# Point mutations in a minibinder against a NifU family protein

The target was a NifU family SUF system FeS assembly protein from the Terrabacteria group.

Target sequence: MSELDELYQQIILDAARERHGEGELAPVEAGAGAAGAGAQSGPCGESTQVNPMCGDEVTLEVRLSPDGEKIAELAWQGQGCSISQASISIMNDLVAGQSIEHLATLYSYFREMMDSRGAELPEAAADALEDAAAFHGVARFPMRIKCALLGWMAVREATDEALRHLGTSDGQESGSAEDTSQNTKETPEQ

Starting binder sequence: RLSDEEVEARFAERLDLFRRWAAGELGSEEVADVRERIAIFFLVLPPEDASEEELAVIDREIDGLAPEEEWRRVTRRLADAHLAVLDRRRRAR

All structures and binding effects described here were predicted by computation, and none was measured.

## V to A at position 85

The first mutant, V to A at position 85, was predicted to bind about as strongly as the starting design, which remained the reference. Neither valine nor alanine made steady contact with the target from this spot in the binder's fourth helix, so there was probably little to lose.

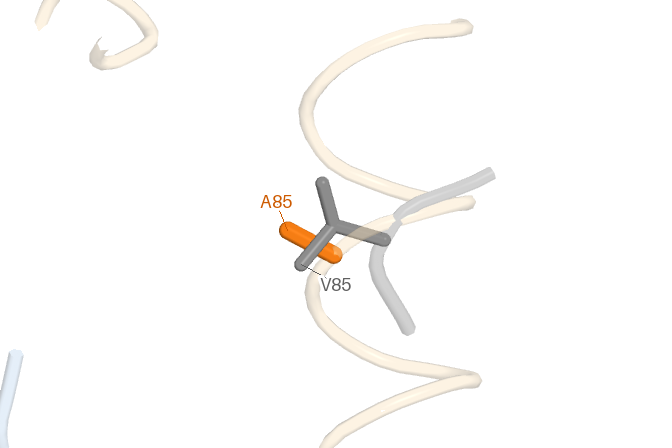
V to A at position 85, with the old side chain gray and the new one orange; target residues, blue in other close-ups, are too distant to appear. These views use one predicted model apiece and draw its polar contacts as dashes; the description keeps to bonds found in a majority of the models.

## R to I at position 89

With R to I at position 89, the binder's modelled hold on the target was weaker. R89, also in helix 4, had formed a salt bridge with target E6, and the mutant could not be placed reliably on the target. A long, charged side chain seemed to suit this site better than a hydrophobic one.

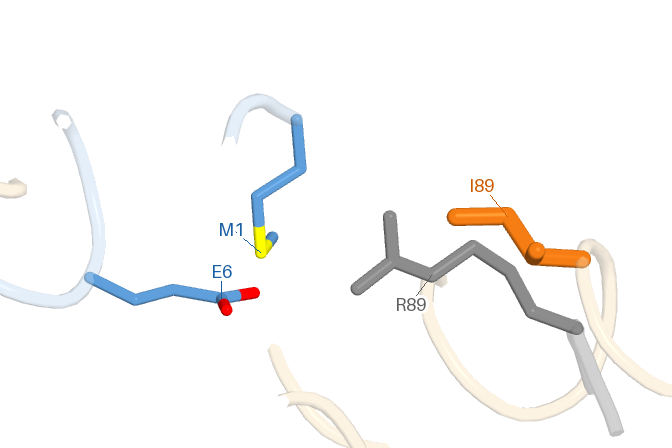
R to I at position 89, with target M1 and E6.

## V to Q at position 44

For V to Q at position 44, predicted affinity was about level with the reference, so valine stayed. V44 in helix 2 had rested against target Q9 and I12. Glutamine is longer and more polar, but its placement was uncertain, and the contacts did not explain why it was tolerated.

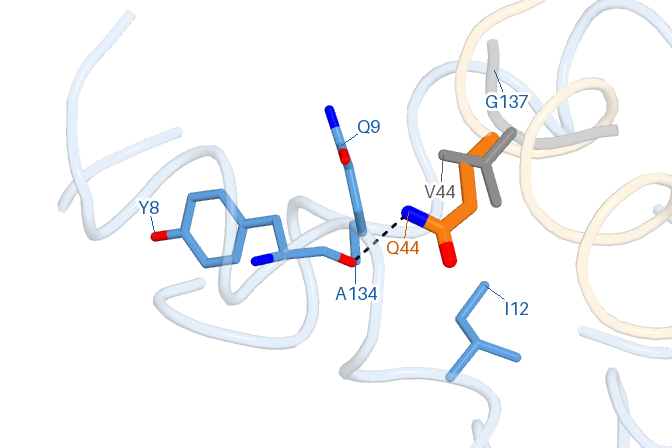
V to Q at position 44, with target Y8, Q9, I12, A134 and G137.

## P to Q at position 46

Adding P to Q at position 46 was expected to make little difference to binding. The proline, in the loop after helix 2, had lain against target R140. Glutamine hydrogen-bonded to that arginine and touched target F141. Elsewhere, binder R10 gained a salt bridge with target E6, while binder F11 and H82 met target D5 and M1, respectively. The extra contacts brought no clear benefit, and the mutation was not kept.

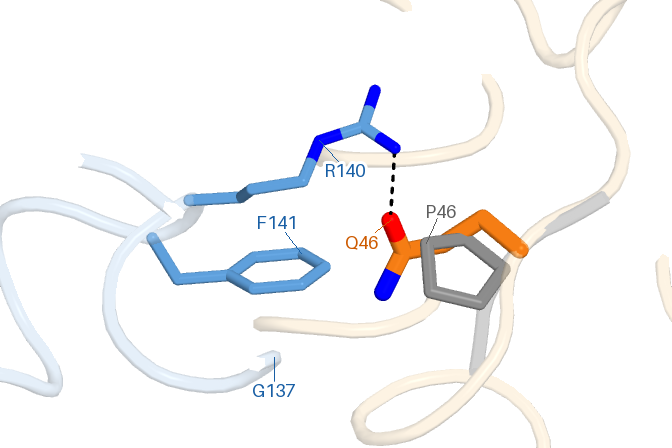
P to Q at position 46, with target G137, R140 and F141.

## I to L at position 40

The mutant with I to L at position 40 was computed to bind more weakly than the reference. I40 in helix 2 had nestled against target I12, L13 and S82, whereas the leucine version had no dependable binding geometry. These side chains are the same size and both hydrophobic, so the patch probably favored isoleucine's shape, which branches closer to the backbone.

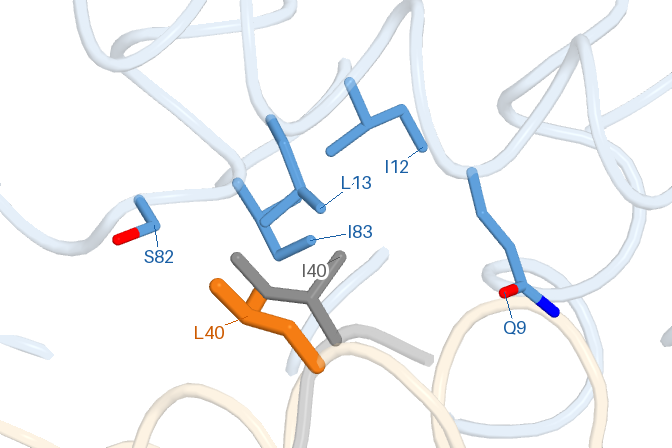
I to L at position 40, with target Q9, I12, L13, S82 and I83.

## L to Q at position 43

With L to Q at position 43, the predicted hold on the target weakened. L43 in helix 2 had contacted the nonpolar side chains of target I83 and F141. The mutant's arrangement was uncertain, but burying a polar amide there would plausibly cost hydrogen bonds to water without replacing them.

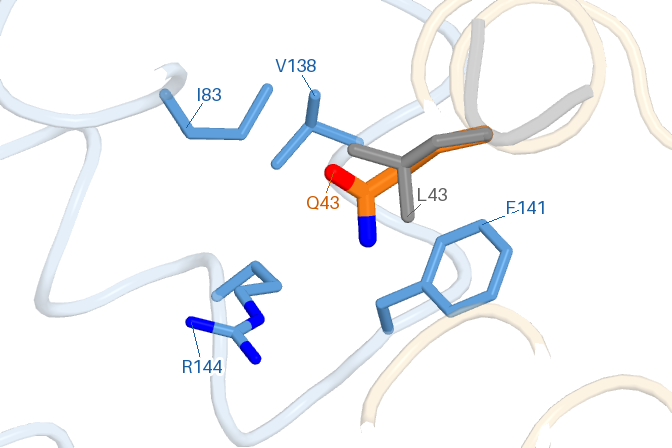
L to Q at position 43, with target I83, V138, F141 and R144.

## L to Y at position 43

Next came L to Y at position 43, which lowered the computed affinity relative to the reference. Tyrosine could in principle stack with target F141, but no trustworthy model of the complex emerged. Its rigid ring and hydroxyl may have been a poor match for the space leucine filled beside target I83 and F141.

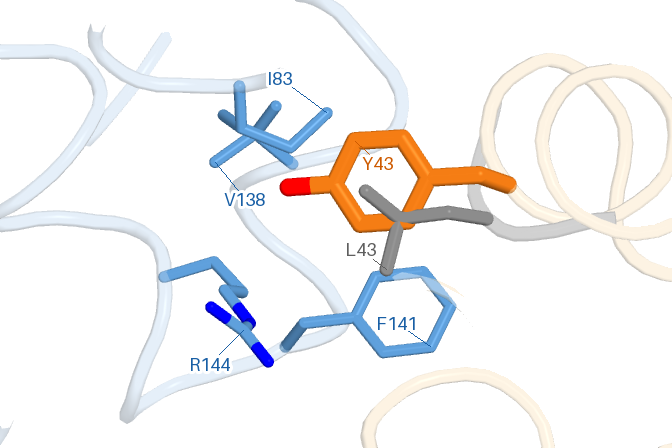
L to Y at position 43, with target I83, V138, F141 and R144.

## R to E at position 14

Introducing R to E at position 14 was predicted to tighten binding, and this mutant became the reference. R14 in helix 1 had hydrogen-bonded to the backbone of target E6, while E14 bonded to target Q9. Binder R10 now lay against target E6 and formed a salt bridge with it. Target Q9 also gained a backbone hydrogen bond with binder R37 and lost its contact with binder V44.

Glutamate can accept a hydrogen bond from a glutamine amide, and R10 supplied a positive partner for the acidic target E6. The gain may have come from this whole rearranged polar network.

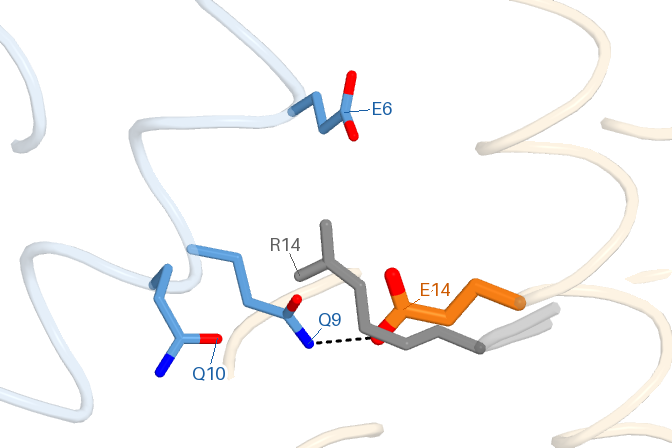
R to E at position 14, with target E6, Q9 and Q10.

## I to K at position 62

The mutant carrying I to K at position 62 was predicted to bind far more weakly than the new reference. I62 in helix 3 had leaned on target R144. The mutant could not be positioned with confidence, but lysine likely replaced useful nonpolar contact with a positive charge right beside that arginine.

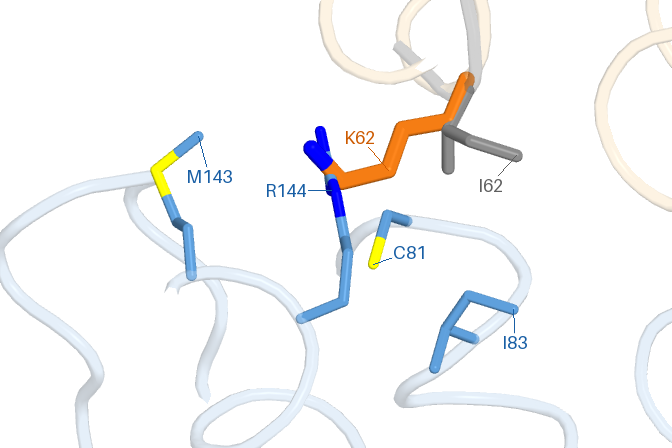
I to K at position 62, laid onto the earlier design's pose, with target C81, I83, M143 and R144.

## L to N at position 45

With L to N at position 45, the modelled hold on the target was far stronger, and the mutation joined E14 in the reference. Leucine in this loop had sat against target M1 and D5, whereas asparagine only grazed target Y8 and Q9. Binder L55 gained contact with target R140, and binder E36 lost contact with target L13.

Asparagine's own contacts did not explain so large a gain. It may have favored a better loop conformation, or been easier to leave in water than leucine.

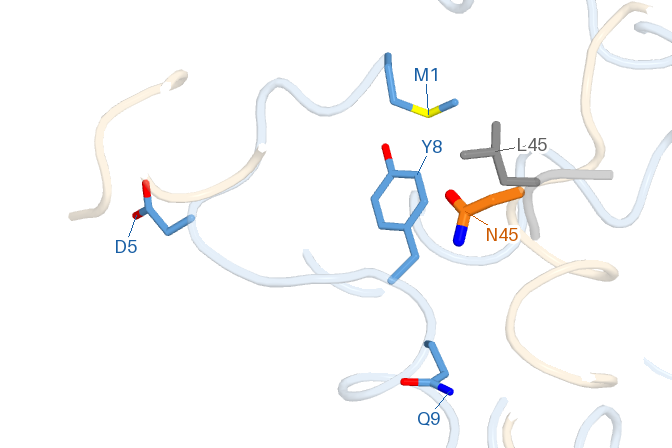
L to N at position 45, with target M1, D5, Y8 and Q9.

## E to P at position 48

For E to P at position 48, computed affinity was neither clearly raised nor lowered, and the reference stood. Both residues only brushed target R140 from the loop, which suggested that the glutamate's charge contributed little. Binder L55 also lost its contact with target R140, at no evident cost.

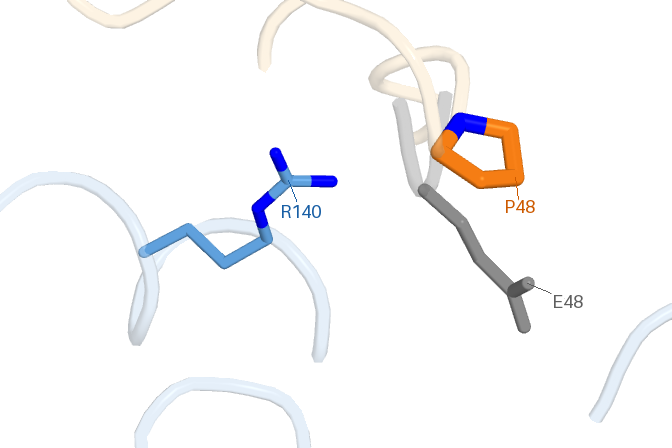
E to P at position 48, with target R140.

## P to Q at position 46, alongside E14 and N45

Adding P to Q at position 46 to the updated reference was expected to make binding far weaker. P46 had by now settled against target G137, R140 and F141. Glutamine still touched the last two, and hydrogen-bonded to R140 and the G137 backbone. However, target R140 lost its backbone hydrogen bond with binder P47 and its contact with binder L55.

The same mutation had been neutral in the starting design. Proline's rigidity perhaps mattered only once the loop fitted the target more closely, a reminder that a result may not transfer between backgrounds.

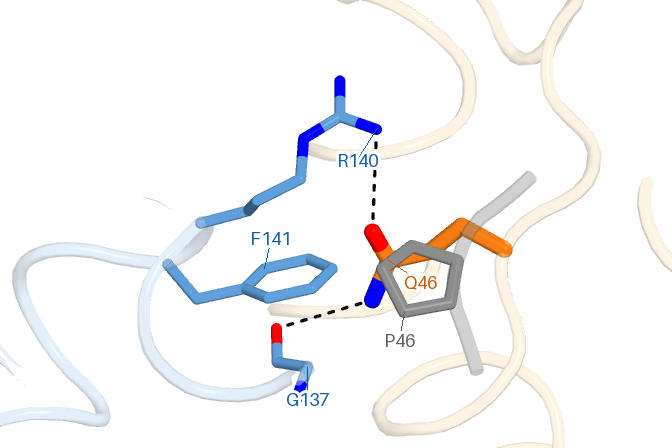
P to Q at position 46, with target G137, R140 and F141.

## V to A at position 7

The mutant with V to A at position 7 was computed to bind more weakly than the reference. V7 in helix 1 had touched target D5, while alanine made no lasting contact. A lone methyl group was probably too short to reach the target's N-terminal helix.

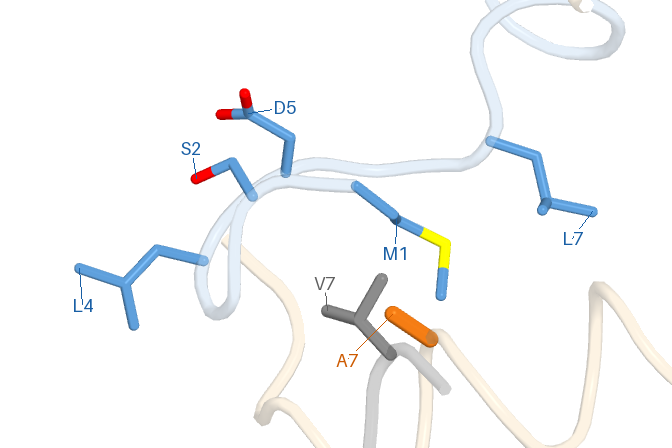
V to A at position 7, with target M1, S2, L4, D5 and L7.

## R to L at position 89

With R to L at position 89, the predicted hold was weaker. In this reference R89 only skimmed target M1, and leucine had no stable partner. A lost salt bridge therefore could not explain both results at this position. Longer-range attraction to the target's acidic N-terminal region was one possibility that fitted both.

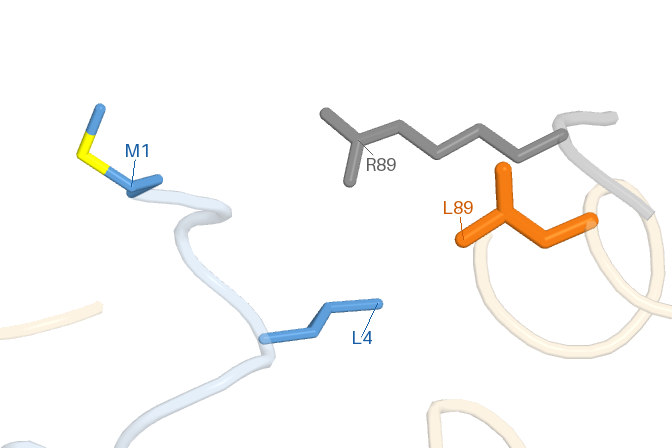
R to L at position 89, with target M1 and L4.

## L to G at position 43

In the case of L to G at position 43, modelled affinity fell far below the reference. Leucine had fitted against target I83, V138 and F141, and the mutant gave no reliable bound structure. Removing the side chain probably left that hydrophobic patch unfilled, and glycine may also have destabilized helix 2.

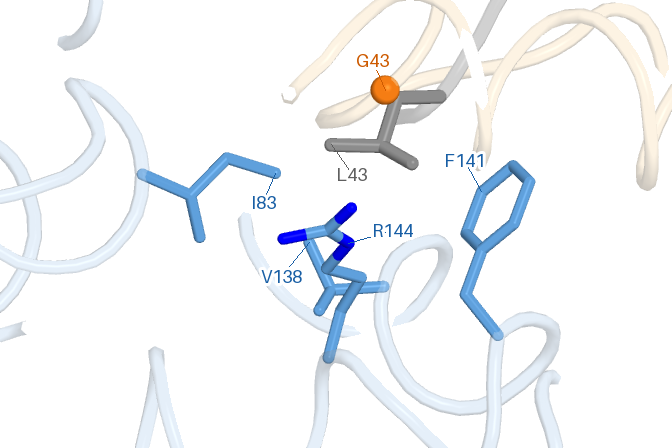
L to G at position 43, with target I83, V138, F141 and R144.

## D to E at position 63

Introducing D to E at position 63 was predicted to leave binding about the same, so aspartate stayed. Both acids formed a salt bridge from helix 3 to target R144. The longer glutamate also lay against that arginine, as did binder L43 in this mutant. With the charge preserved, length seemed to matter little.

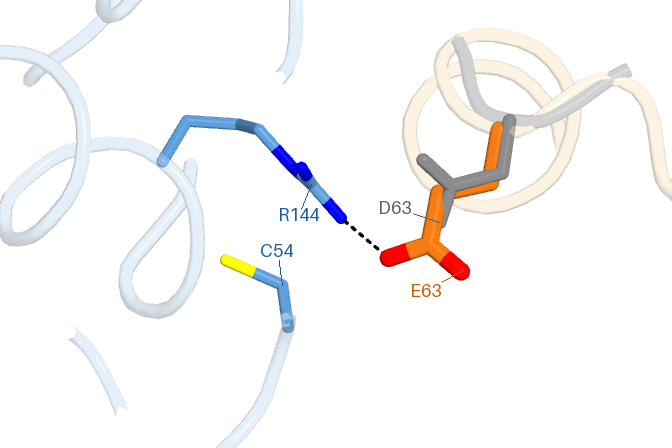
D to E at position 63, with target C54 and R144.

## L to Q at position 55

The mutant carrying L to Q at position 55 was expected to bind far more weakly than the reference. L55 in helix 3 had contacted target R140 and F141, and glutamine kept only F141. Since the R140 contact had been lost harmlessly in the position 48 mutant, the likelier problem was a polar amide against the phenylalanine ring.

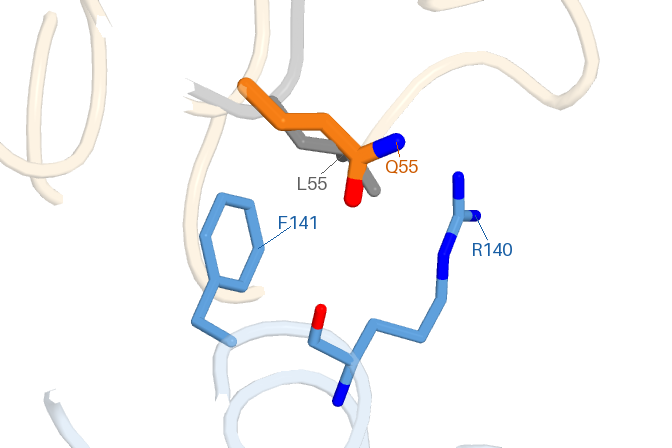
L to Q at position 55, with target R140 and F141.

## L to M at position 43

With L to M at position 43, the computed hold on the target was stronger, and this mutant became the reference. Methionine kept leucine's contacts with target I83, V138 and F141 and also reached target R144. Its flexible, unbranched, nonpolar chain probably followed this surface in a way that polar glutamine, bulky tyrosine and tiny glycine could not.

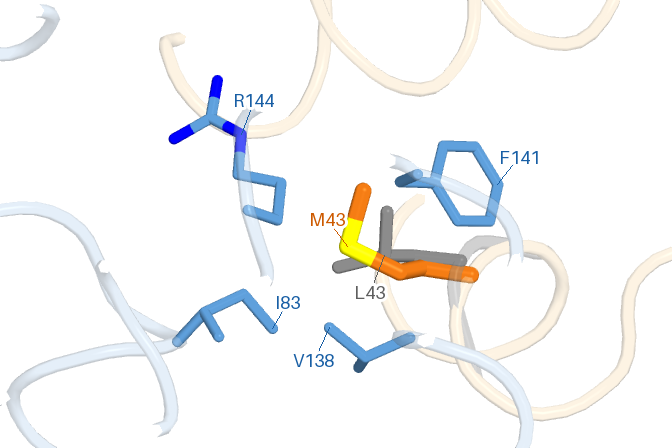
L to M at position 43, with target I83, V138, F141 and R144.

## The resulting design

The best design combined R to E at position 14, L to M at position 43 and L to N at position 45. It was predicted to bind far better than the start, with a confidently modelled interface.

Final binder sequence: RLSDEEVEARFAEELDLFRRWAAGELGSEEVADVRERIAIFFMVNPPEDASEEELAVIDREIDGLAPEEEWRRVTRRLADAHLAVLDRRRRAR

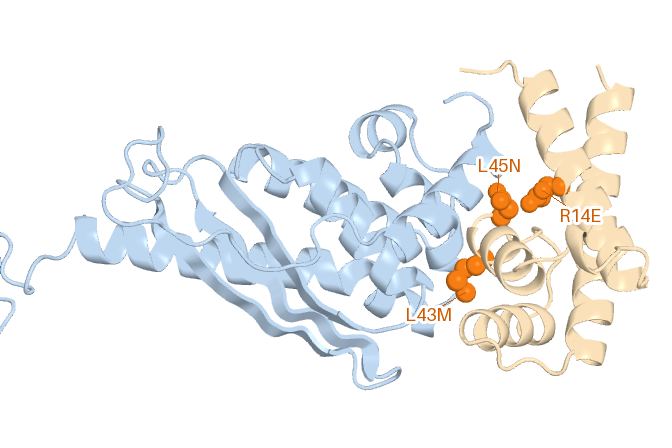
The whole final complex, with the target pale blue, the binder pale orange and the side chains that differ from the start as orange spheres.

## What this target wanted from a binder

The predictions favored well-fitted hydrophobic side chains on the binder: I40 against target I12 and L13, M43 against target I83, V138, F141 and R144, L55 against target F141, and I62 against target R144. Binder D59 and D63 formed salt bridges with that arginine, and either acid served at 63, while 59 went untested.

Around this core, the models preferred binder E14 bonding to target Q9, valine over alanine at 7, arginine at 89, and a loop with N45 followed by P46 against target G137, R140 and F141.

The largest predicted penalties came from glycine at binder position 43, glutamine at 55, lysine at 62, and glutamine at 46 once E14 and N45 were present. The predictions also argued against leucine at 40, glutamine or tyrosine at 43, and branched hydrophobic residues at 89.